The target is a SWIM zinc finger family protein from Plasticicumulans sp.

Target sequence: MSETLETLLTPMTLVRSTDRATLQRAQPYAEGDAITWLTVEPQRLEARVQGSRPQPYVVEFAVRNDELRRRCNCPMGNEGGFCKHLAAVALAWLAGRAAAGLTEGELPTIRRHLQSLPAAELVELLMQHAVEDQALRARLLR

Starting nanobody, numbered sequentially along the chain: DVQLVESGGGLVQPGGSLRLSCAASESISSSLFMAWYRQGPGEQRELVAVIISSGGTGYADSVKGRFTISRDNAKNMVYLLMSNLRPEDTAVYYCNRDFGEPWGQGTQVTVSS

Predicted structure:
Amino acid sequence: MSETLETLLTPMTLVRSTDRATLQRAQPYAEGDAITWLTVEPQRLEARVQGSRPQPYVVEFAVRNDELRRRCNCPMGNEGGFCKHLAAVALAWLAGRAAAGLTEGELPTIRRHLQSLPAAELVELLMQHAVEDQALRARLLR
Amino acid sequence: DVQLVESGGGLVQPGGSLRLSCAASESISSSLFMAWYRQGPGEQRELVAVIISSGGTGYADSVKGRFTISRDNAKNMVYLLMSNLRPEDTAVYYCNRDFGEPWGQGTQVTVSS
């Protein structure tokens, strides 16, 4: 099996790559609106991180030869360091914020609604979605 | 900073199980991560398990499938459930929050027949 970002960019990888100060500085970026997701694929992600400069920094995590590679074009990243921009993108990705099109506010409401439905209605919702979602069909038929 | 007190260690046979506990003196709900480290005789302290604020977990390859980290923010507790223990798991285990210092006293786990 080929490695993916899910297998290589983990909480363990993050903690091994960084320190307290960097991670503390990264958290507001990861939780706020500083990150724009450009590419999100199983083996590669690319994002822009808005810092204090007008031009945002470019961050990439990629799997190459079954190894995790990381890049940021900020001064620390250009020197090979694990900068706050890399840490912020990693934190946000691990928190599921790379899933474009959904807002943080909608997910709790959706969960509460689904939890209030009887099983028969949940089945019907899944069936309606499965008609149009090939990946879901494949998963359900296993 | 936050005081962390580890407990739950002991002497156990290979294949046995233990649950380690970490009691925090202050709320852990705002932590970036909580982690367990271990240090065997003559070895450097190594990261064993991590739980980050969003709930994601990670494990060292040597313990995957055997150890489970969890936390209870309401009780300010972090746990490490260890199963199928092996002699090489023998170490002092330390809990840690956000790379904080000082480290706690740790709790000794000894796996021996």
């Amino acid at each position: 099996m080929s490695e993916t970002l899910e297998t290589l960019l983990t909480p363990m990888t993050l903690v091994r790559s960084t320190d307290r100060a960097t991670l503390q500085r990264a958290q507001p970026y990861a939780e706020g609106d500083a990150i724009t997701w450009l590419t999100v694929e199983p083996q590669r992600l690319e994002a822009r991180v808005q810092g204090s400069r007008p031009q945002p920094y470019v961050v990439e995590f990629a799997v190459r030869n079954d190894e995790l590679r990381r890049r940021c074009n900020c001064p620390m990243g250009n020197e090979g360091g694990f900068c706050k921009h890399l840490a912020a993108v990693a934190l946000a990705w691990l928190a599921g914020r790379a899933a474009a099109g959904l807002t943080e506010g909608e997910l709790p409401t959706i969960r509460r609604h689904l939890q209030s439905l009887p099983a028969a209605e949940l089945v019907e919702l899944l069936m309606q979605h499965a008609v149009e979602d090939q990946a879901l069909r494949a998963r359900l038929l296993r | 900073d936050v005081q962390l007190v580890e407990s739950g260690g002991g002497l156990v046979q290979p294949g046995g199980s233990l649950r380690l506990s970490c009691a925090a003196s202050e709320s852990i709900s705002s932590s970036l991560f909580m982690a367990w480290y271990r240090q065997g005789p003559g070895e450097q302290r190594e990261l064993v398990a991590v739980i980050i604020s969003s709930g994601g977990t990670g494990y060292a390859d040597s313990v995957k499938g055997r150890f489970t980290i969890s936390r209870d923010n309401a009780k300010n507790m972090v746990y490490l459930l260890m199963s199928n223990l092996r002699p090489e798991d023998t170490a002092v285990y330390y809990c840690n929050r956000d790379f904080g210092e000082p480290w706690g006293q740790g709790t000794q786990v000894t796996v021996s027949s």

Every structure and every effect on binding described here is a computer prediction, not a measurement.

Is the D98N variant predicted to strengthen or weaken binding to the target? It is predicted to weaken it greatly, so the starting design remains the baseline. Asp98, in the binder's CDR3, only grazes the target's Arg20. With the neutral Asn98, the pose shifts and the side chain rests against the target's Gln27. New contacts form, but the binder's Asp1 loses its salt bridge to Arg20, and its Leu32 leaves the target's Leu23 and Gln24. The negative charge may help position the binder beside the arginine.

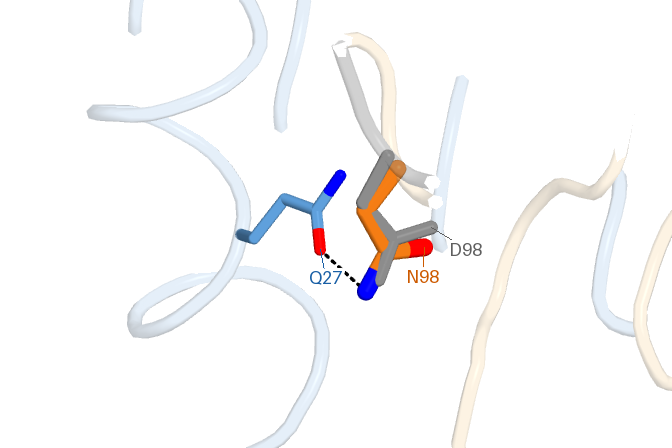
D98N near the target's Gln27, with the old binder laid onto the new pose, the old side chain in gray, the new one in orange and target residues in blue. In every panel, a dashed line is a polar contact in that particular model; the text follows the consensus of the predictions, so the two can differ.

Suppose you are deciding whether to order G58N: should it bind better or worse than the baseline? Much worse, by prediction, and it is set aside. The binder's Gly58, in CDR2, lies at the edge of contact with the target's helical residues Pro11 and Met12. With asparagine there, no reliable pose emerges. Glycine has no side chain and allows unusual backbone angles, and either property could matter here.

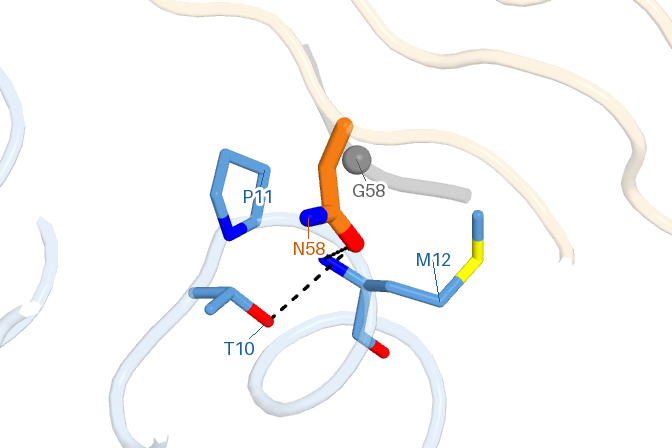
G58N beside the target's Thr10, Pro11 and Met12.

Is it fair to say that F99V outperforms the baseline in predicted binding? No, it underperforms and is dropped. In CDR3, the binder's Phe99 lies against the target's Val15, Thr18, Asp19 and Arg20, while the smaller valine reaches only Val15 and Asp19. The Asp1 salt bridge also goes, and the binder's Arg97 gains a backbone hydrogen bond to Arg20 but brings its own positive charge close. Valine probably covers too little of this site.

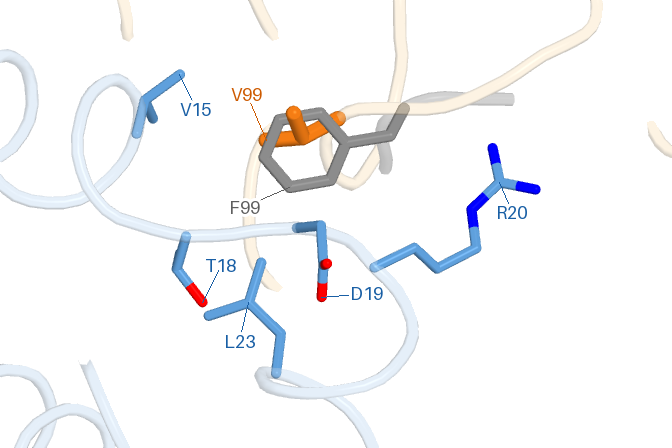
F99V among the target's Val15, Thr18, Asp19, Arg20 and Leu23.

Would you expect L32I to loosen the binder's hold on the target? It tightens the predicted hold, and this variant becomes the baseline. The binder's Leu32, in CDR1, meets the target's helical Leu23, Gln24 and Gln27, and isoleucine keeps only Leu23 and Gln27. The contacts therefore do not explain the gain. Isoleucine is similarly hydrophobic but branches closer to the backbone, which may give a better fit.

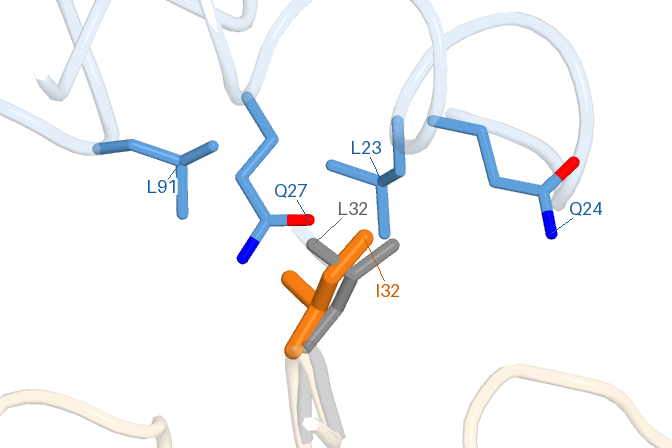
L32I by the target's Leu23, Gln24, Gln27 and Leu91, with the old binder laid onto the new pose.

Does G58Y strengthen or weaken predicted binding? It weakens it sharply, and the baseline stands. Where the binder's glycine hardly reaches Pro11 and Met12, tyrosine presses against the target's Pro11 and Leu94, and the pose moves. The binder's Phe33 trades the target's Val15 and Leu23 for Leu91 and Leu94, and its framework residue Leu47 loses Val15. The ring seems to win its contacts by pushing the binder out of place.

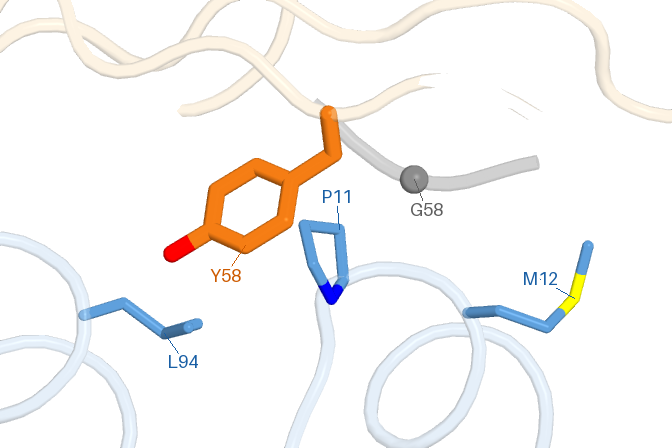
G58Y with the target's Pro11, Met12 and Leu94.

If you were considering I32S/T57V, would it be expected to bind better or worse than the baseline? Worse; predicted binding drops, and neither mutation is kept. The binder's Ser32 still touches the target's Leu23, but replaces isoleucine's packing against Gln27 with a hydrogen bond. In CDR2, residue 57 only brushes the target's Pro11 as either threonine or valine. Lost hydrophobic bulk at 32 is the likelier cause, though this round cannot separate the two mutations.

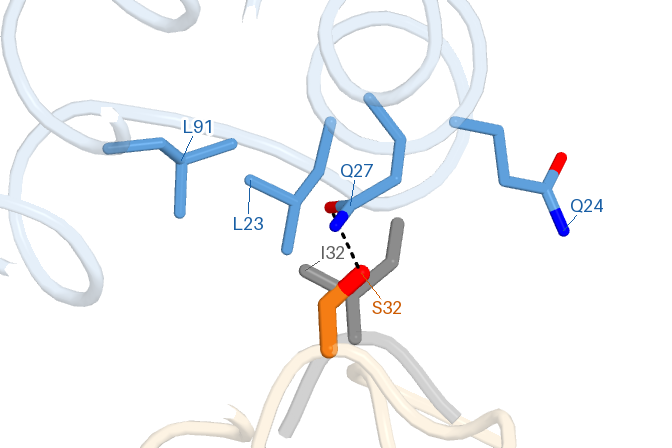
I32S facing the target's Leu23, Gln24, Gln27 and Leu91.

Can we say that S54R/G58V outperforms the baseline? No, it is predicted to fall far short and is discarded. In the baseline, the binder's Ser54 in CDR2 rests on the target's Ala95, and Gly58 skims Pro11 and Met12. The variant has no dependable pose from which to read contacts. A long, charged arginine may fit poorly against alanine, but the other substitutions at 58 suggest that valine alone could account for the loss.

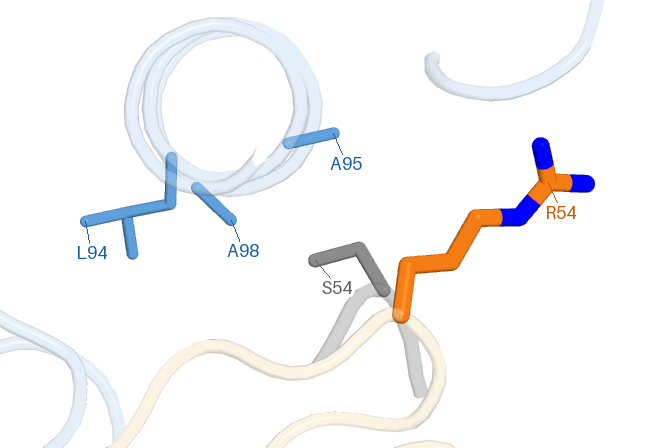
S54R near the target's Leu94, Ala95 and Ala98, with the variant laid onto the earlier design's pose.

Should G56S be expected to loosen the binder's grip? No, the modelled grip tightens, and G56S joins L32I in the baseline. The binder's Gly56, in CDR2, makes glancing contact with the target's Pro11 and Ala98, and serine does no more with Pro11 and Leu94. Elsewhere, the binder's Ile32 now reaches the target's Leu91. The benefit may be indirect, with serine steadying the loop and slightly changing how the binder sits.

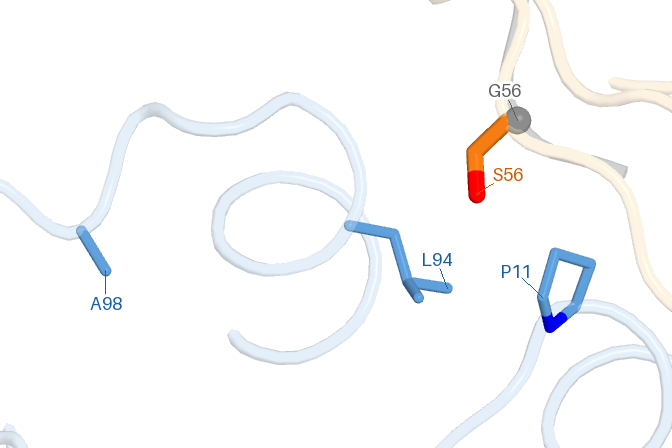
G56S next to the target's Pro11, Leu94 and Ala98.

Is F99I predicted to strengthen or weaken binding? To weaken it, so the baseline is unchanged. Like phenylalanine, the binder's Ile99 touches the target's Val15, Thr18 and Asp19, but it exchanges Arg20 for Leu23. The backbones of the binder's Arg97 and Glu101 also gain hydrogen bonds to Arg20. These contacts look reasonable and do not readily explain the decline, although the broad ring may fill the space better in this design.

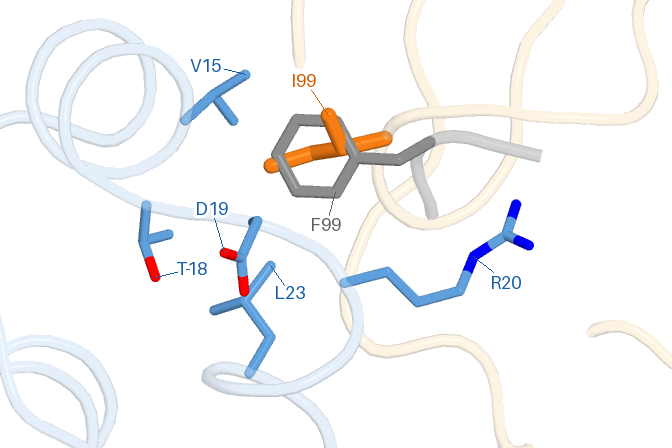
F99I among the target's Val15, Thr18, Asp19, Arg20 and Leu23.

Before ordering F33L/F99I, would you expect better or worse binding than the baseline's? Better; predicted binding improves, and both mutations enter the baseline. In CDR1, the binder's Leu33 touches the target's Val15 and Leu23, just as phenylalanine does. Ile99 again swaps Arg20 for Leu23, the Arg97 and Glu101 backbones again bond to Arg20, and Ser56 gains a hydrogen bond to the backbone of the target's Leu94.

Since F99I alone is unfavorable against the same baseline, adding F33L makes the difference. Residues 33 and 99 now share Val15 and Leu23, so leucine may fit beside isoleucine better than a rigid ring does. F33L is not tested alone, and its benefit may depend on the pairing.

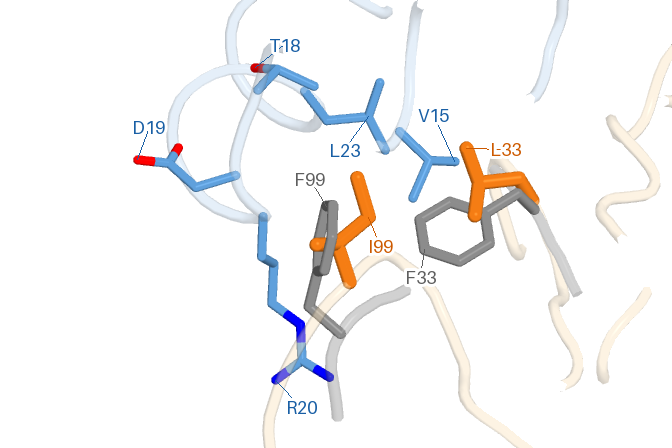
F33L/F99I against the target's Val15, Thr18, Asp19, Arg20 and Leu23.

Is it accurate to say that Y59I outperforms the baseline? No, predicted performance is on par, and the baseline keeps its tyrosine. This CDR2 position has only marginal contact with the target's Met12 as either residue, which probably explains the tolerance. The hydrogen bond from the binder's Ser56 to Leu94 disappears at no evident cost.

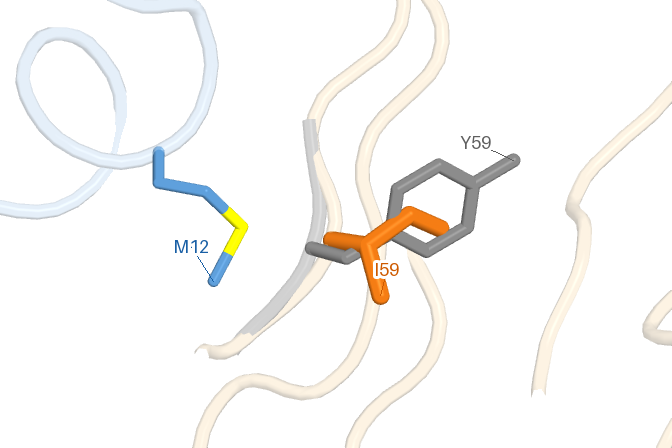
Y59I near the target's Met12, with the old binder laid onto the new pose.

Would you expect V50E/Y59L to loosen the hold on the target? Yes, the predicted hold loosens drastically, and the pair is rejected. The binder's Val50, in CDR2, sits on the target's nonpolar Pro11, Met12 and Val15, while Tyr59 is peripheral. The variant yields no trustworthy pose. Burying glutamate's charge on that patch is the likely problem, especially as position 59 accepts isoleucine, but neither mutation is tested separately.

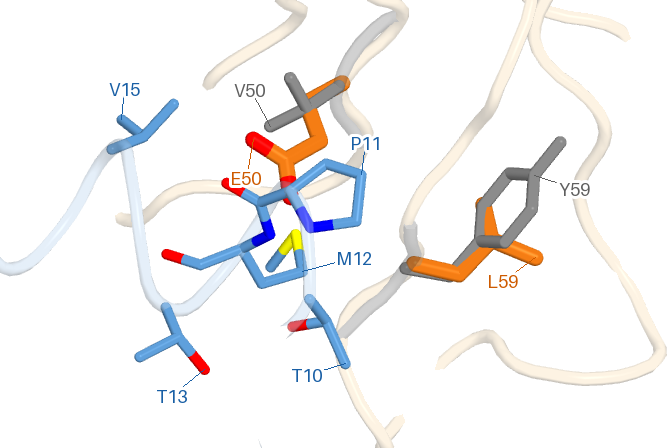
V50E/Y59L by the target's Thr10, Pro11, Met12, Thr13 and Val15, with the variant laid onto the earlier design's pose.

Is binding predicted to grow stronger or weaker with G58L? Far weaker, and the baseline retains glycine. Leucine turns glycine's faint contact into packing against the target's Thr10, Pro11 and Met12. However, the binder's Val50 loses Met12, Ile52 loses Pro11, and Ser56 loses its bond to Leu94. In CDR3, Asp98 gains contacts with the target's Arg20, but Arg97 brings a like charge near it. Polar, aromatic and aliphatic replacements at 58 all fare badly, suggesting that there is little room for a side chain.

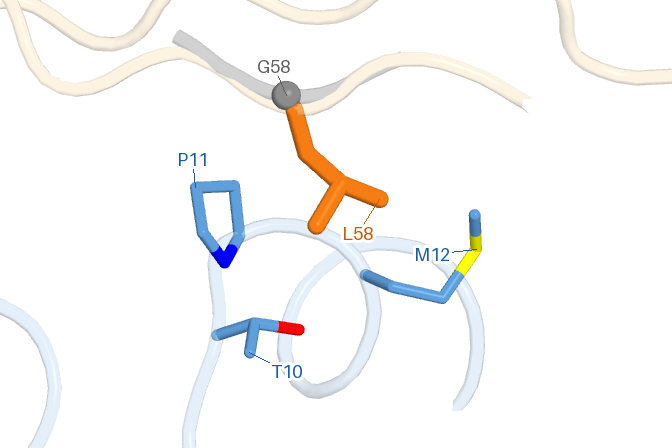
G58L against the target's Thr10, Pro11 and Met12, with the old binder laid onto the new pose.

If V50A were up for ordering, should it bind better or worse than the baseline? Neither; predicted binding is about the same, and valine stays. The binder's Ala50 keeps the target's Pro11 but no longer reaches Met12 or Val15. The binder's Leu33 also loses Leu23, and the Ser56 hydrogen bond goes. The contacts do not explain why this costs so little, but the position apparently tolerates a smaller nonpolar residue.

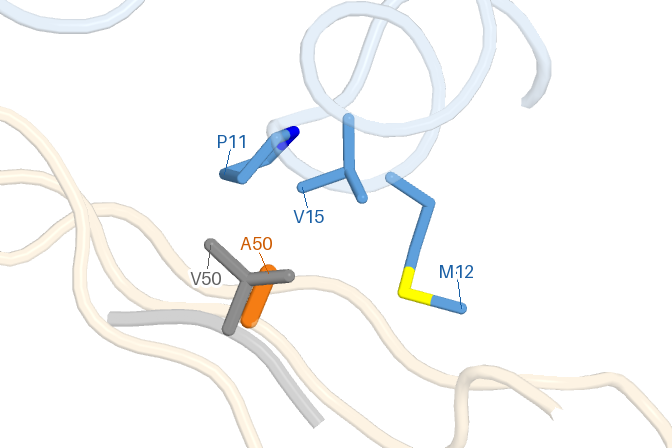
V50A over the target's Pro11, Met12 and Val15.

Would it be fair to claim that I52M outperforms the baseline? No, the two are predicted to perform alike, and the mutation is not adopted. The binder's Ile52, in CDR2, nestles against the target's Pro11, Leu91 and Leu94. Methionine gives up Leu91 but keeps the other two, so a flexible hydrophobic chain seems an adequate substitute.

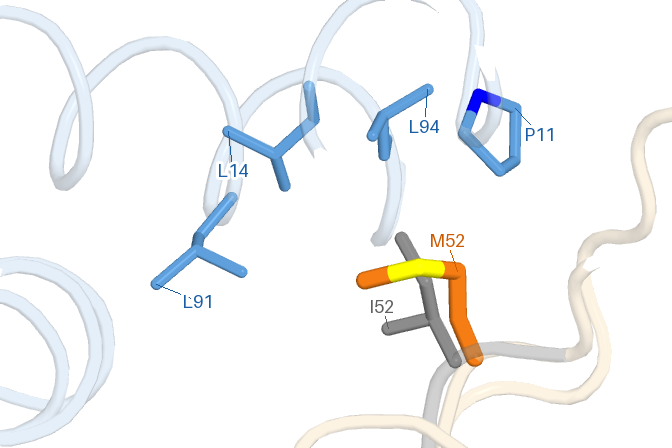
I52M among the target's Pro11, Leu14, Leu91 and Leu94.

Do you expect I32S to loosen the binder's hold? Yes, it loosens in the prediction, and the baseline keeps isoleucine. The binder's Ile32 now spans the target's Leu23, Gln24, Gln27 and Leu91. Serine retains Leu23 and hydrogen bonds to Gln27, while the Ser56 bond to Leu94 is lost. With T57V absent, the decline can be assigned to I32S. An exposed hydrogen bond competes with water and probably cannot repay the lost hydrophobic packing.

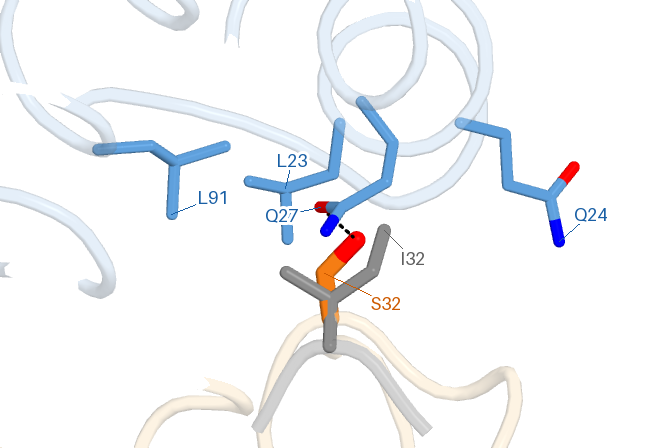
I32S facing the target's Leu23, Gln24, Gln27 and Leu91.

Is the S56A variant predicted to strengthen or weaken binding? Neither; predicted binding holds about level, and serine stays. The binder's Ser56 hydrogen bonds to the backbone of the target's Leu94, whereas alanine simply leans on that residue. The earlier gain over glycine may therefore come from having a small side chain, with the hydroxyl adding little.

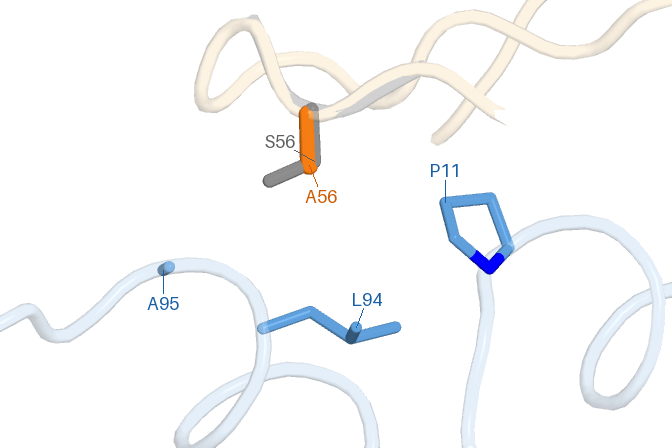
S56A beside the target's Pro11, Leu94 and Ala95.

The best design overall carries L32I/F33L/G56S/F99I. It has a confidently modelled interface and is predicted to bind far better than the starting nanobody.

Final sequence: DVQLVESGGGLVQPGGSLRLSCAASESISSSILMAWYRQGPGEQRELVAVIISSGSTGYADSVKGRFTISRDNAKNMVYLLMSNLRPEDTAVYYCNRDIGEPWGQGTQVTVSS

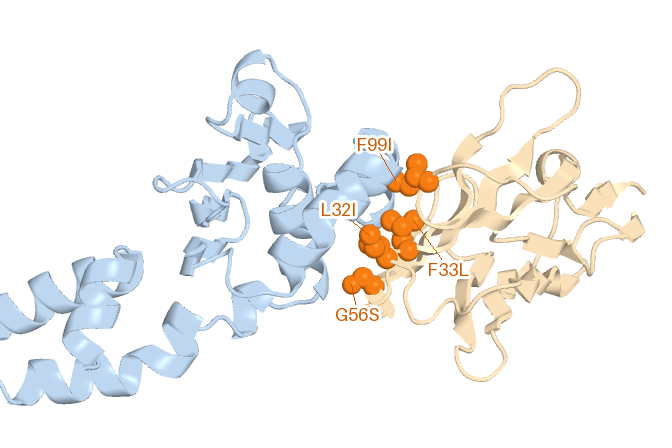
The whole final complex, with the target in pale blue, the binder in pale orange and the side chains that differ from the start as orange spheres.

For this target, the predictions favor nonpolar side chains laid across a largely helical surface formed by its Pro11, Met12, Val15, Leu23, Leu91 and Leu94. Binder position 32 does best with isoleucine, reaching Leu23 and Leu91 along with Gln24 and Gln27. Leu33 and Ile99 are favored as a pair around Val15 and Leu23, with Ile99 extending to the loop residues Thr18 and Asp19. The binder's Leu47, Val50 and Ile52 cover the region around Pro11, with alanine tolerated at 50 and methionine at 52. Position 56 suits a small side chain, serine or alanine, near Leu94. The main polar anchor is the target's Arg20, held by the backbone of the binder's Arg97, Asp98, Gly100 and Glu101.

The predictions most consistently favor keeping glycine at binder position 58. They also argue against serine at 32, asparagine at 98, shrinking Phe99 while Phe33 remains and, less certainly, a charge at 50. Preserving the fit of the whole hydrophobic face appears to matter more than adding any single contact.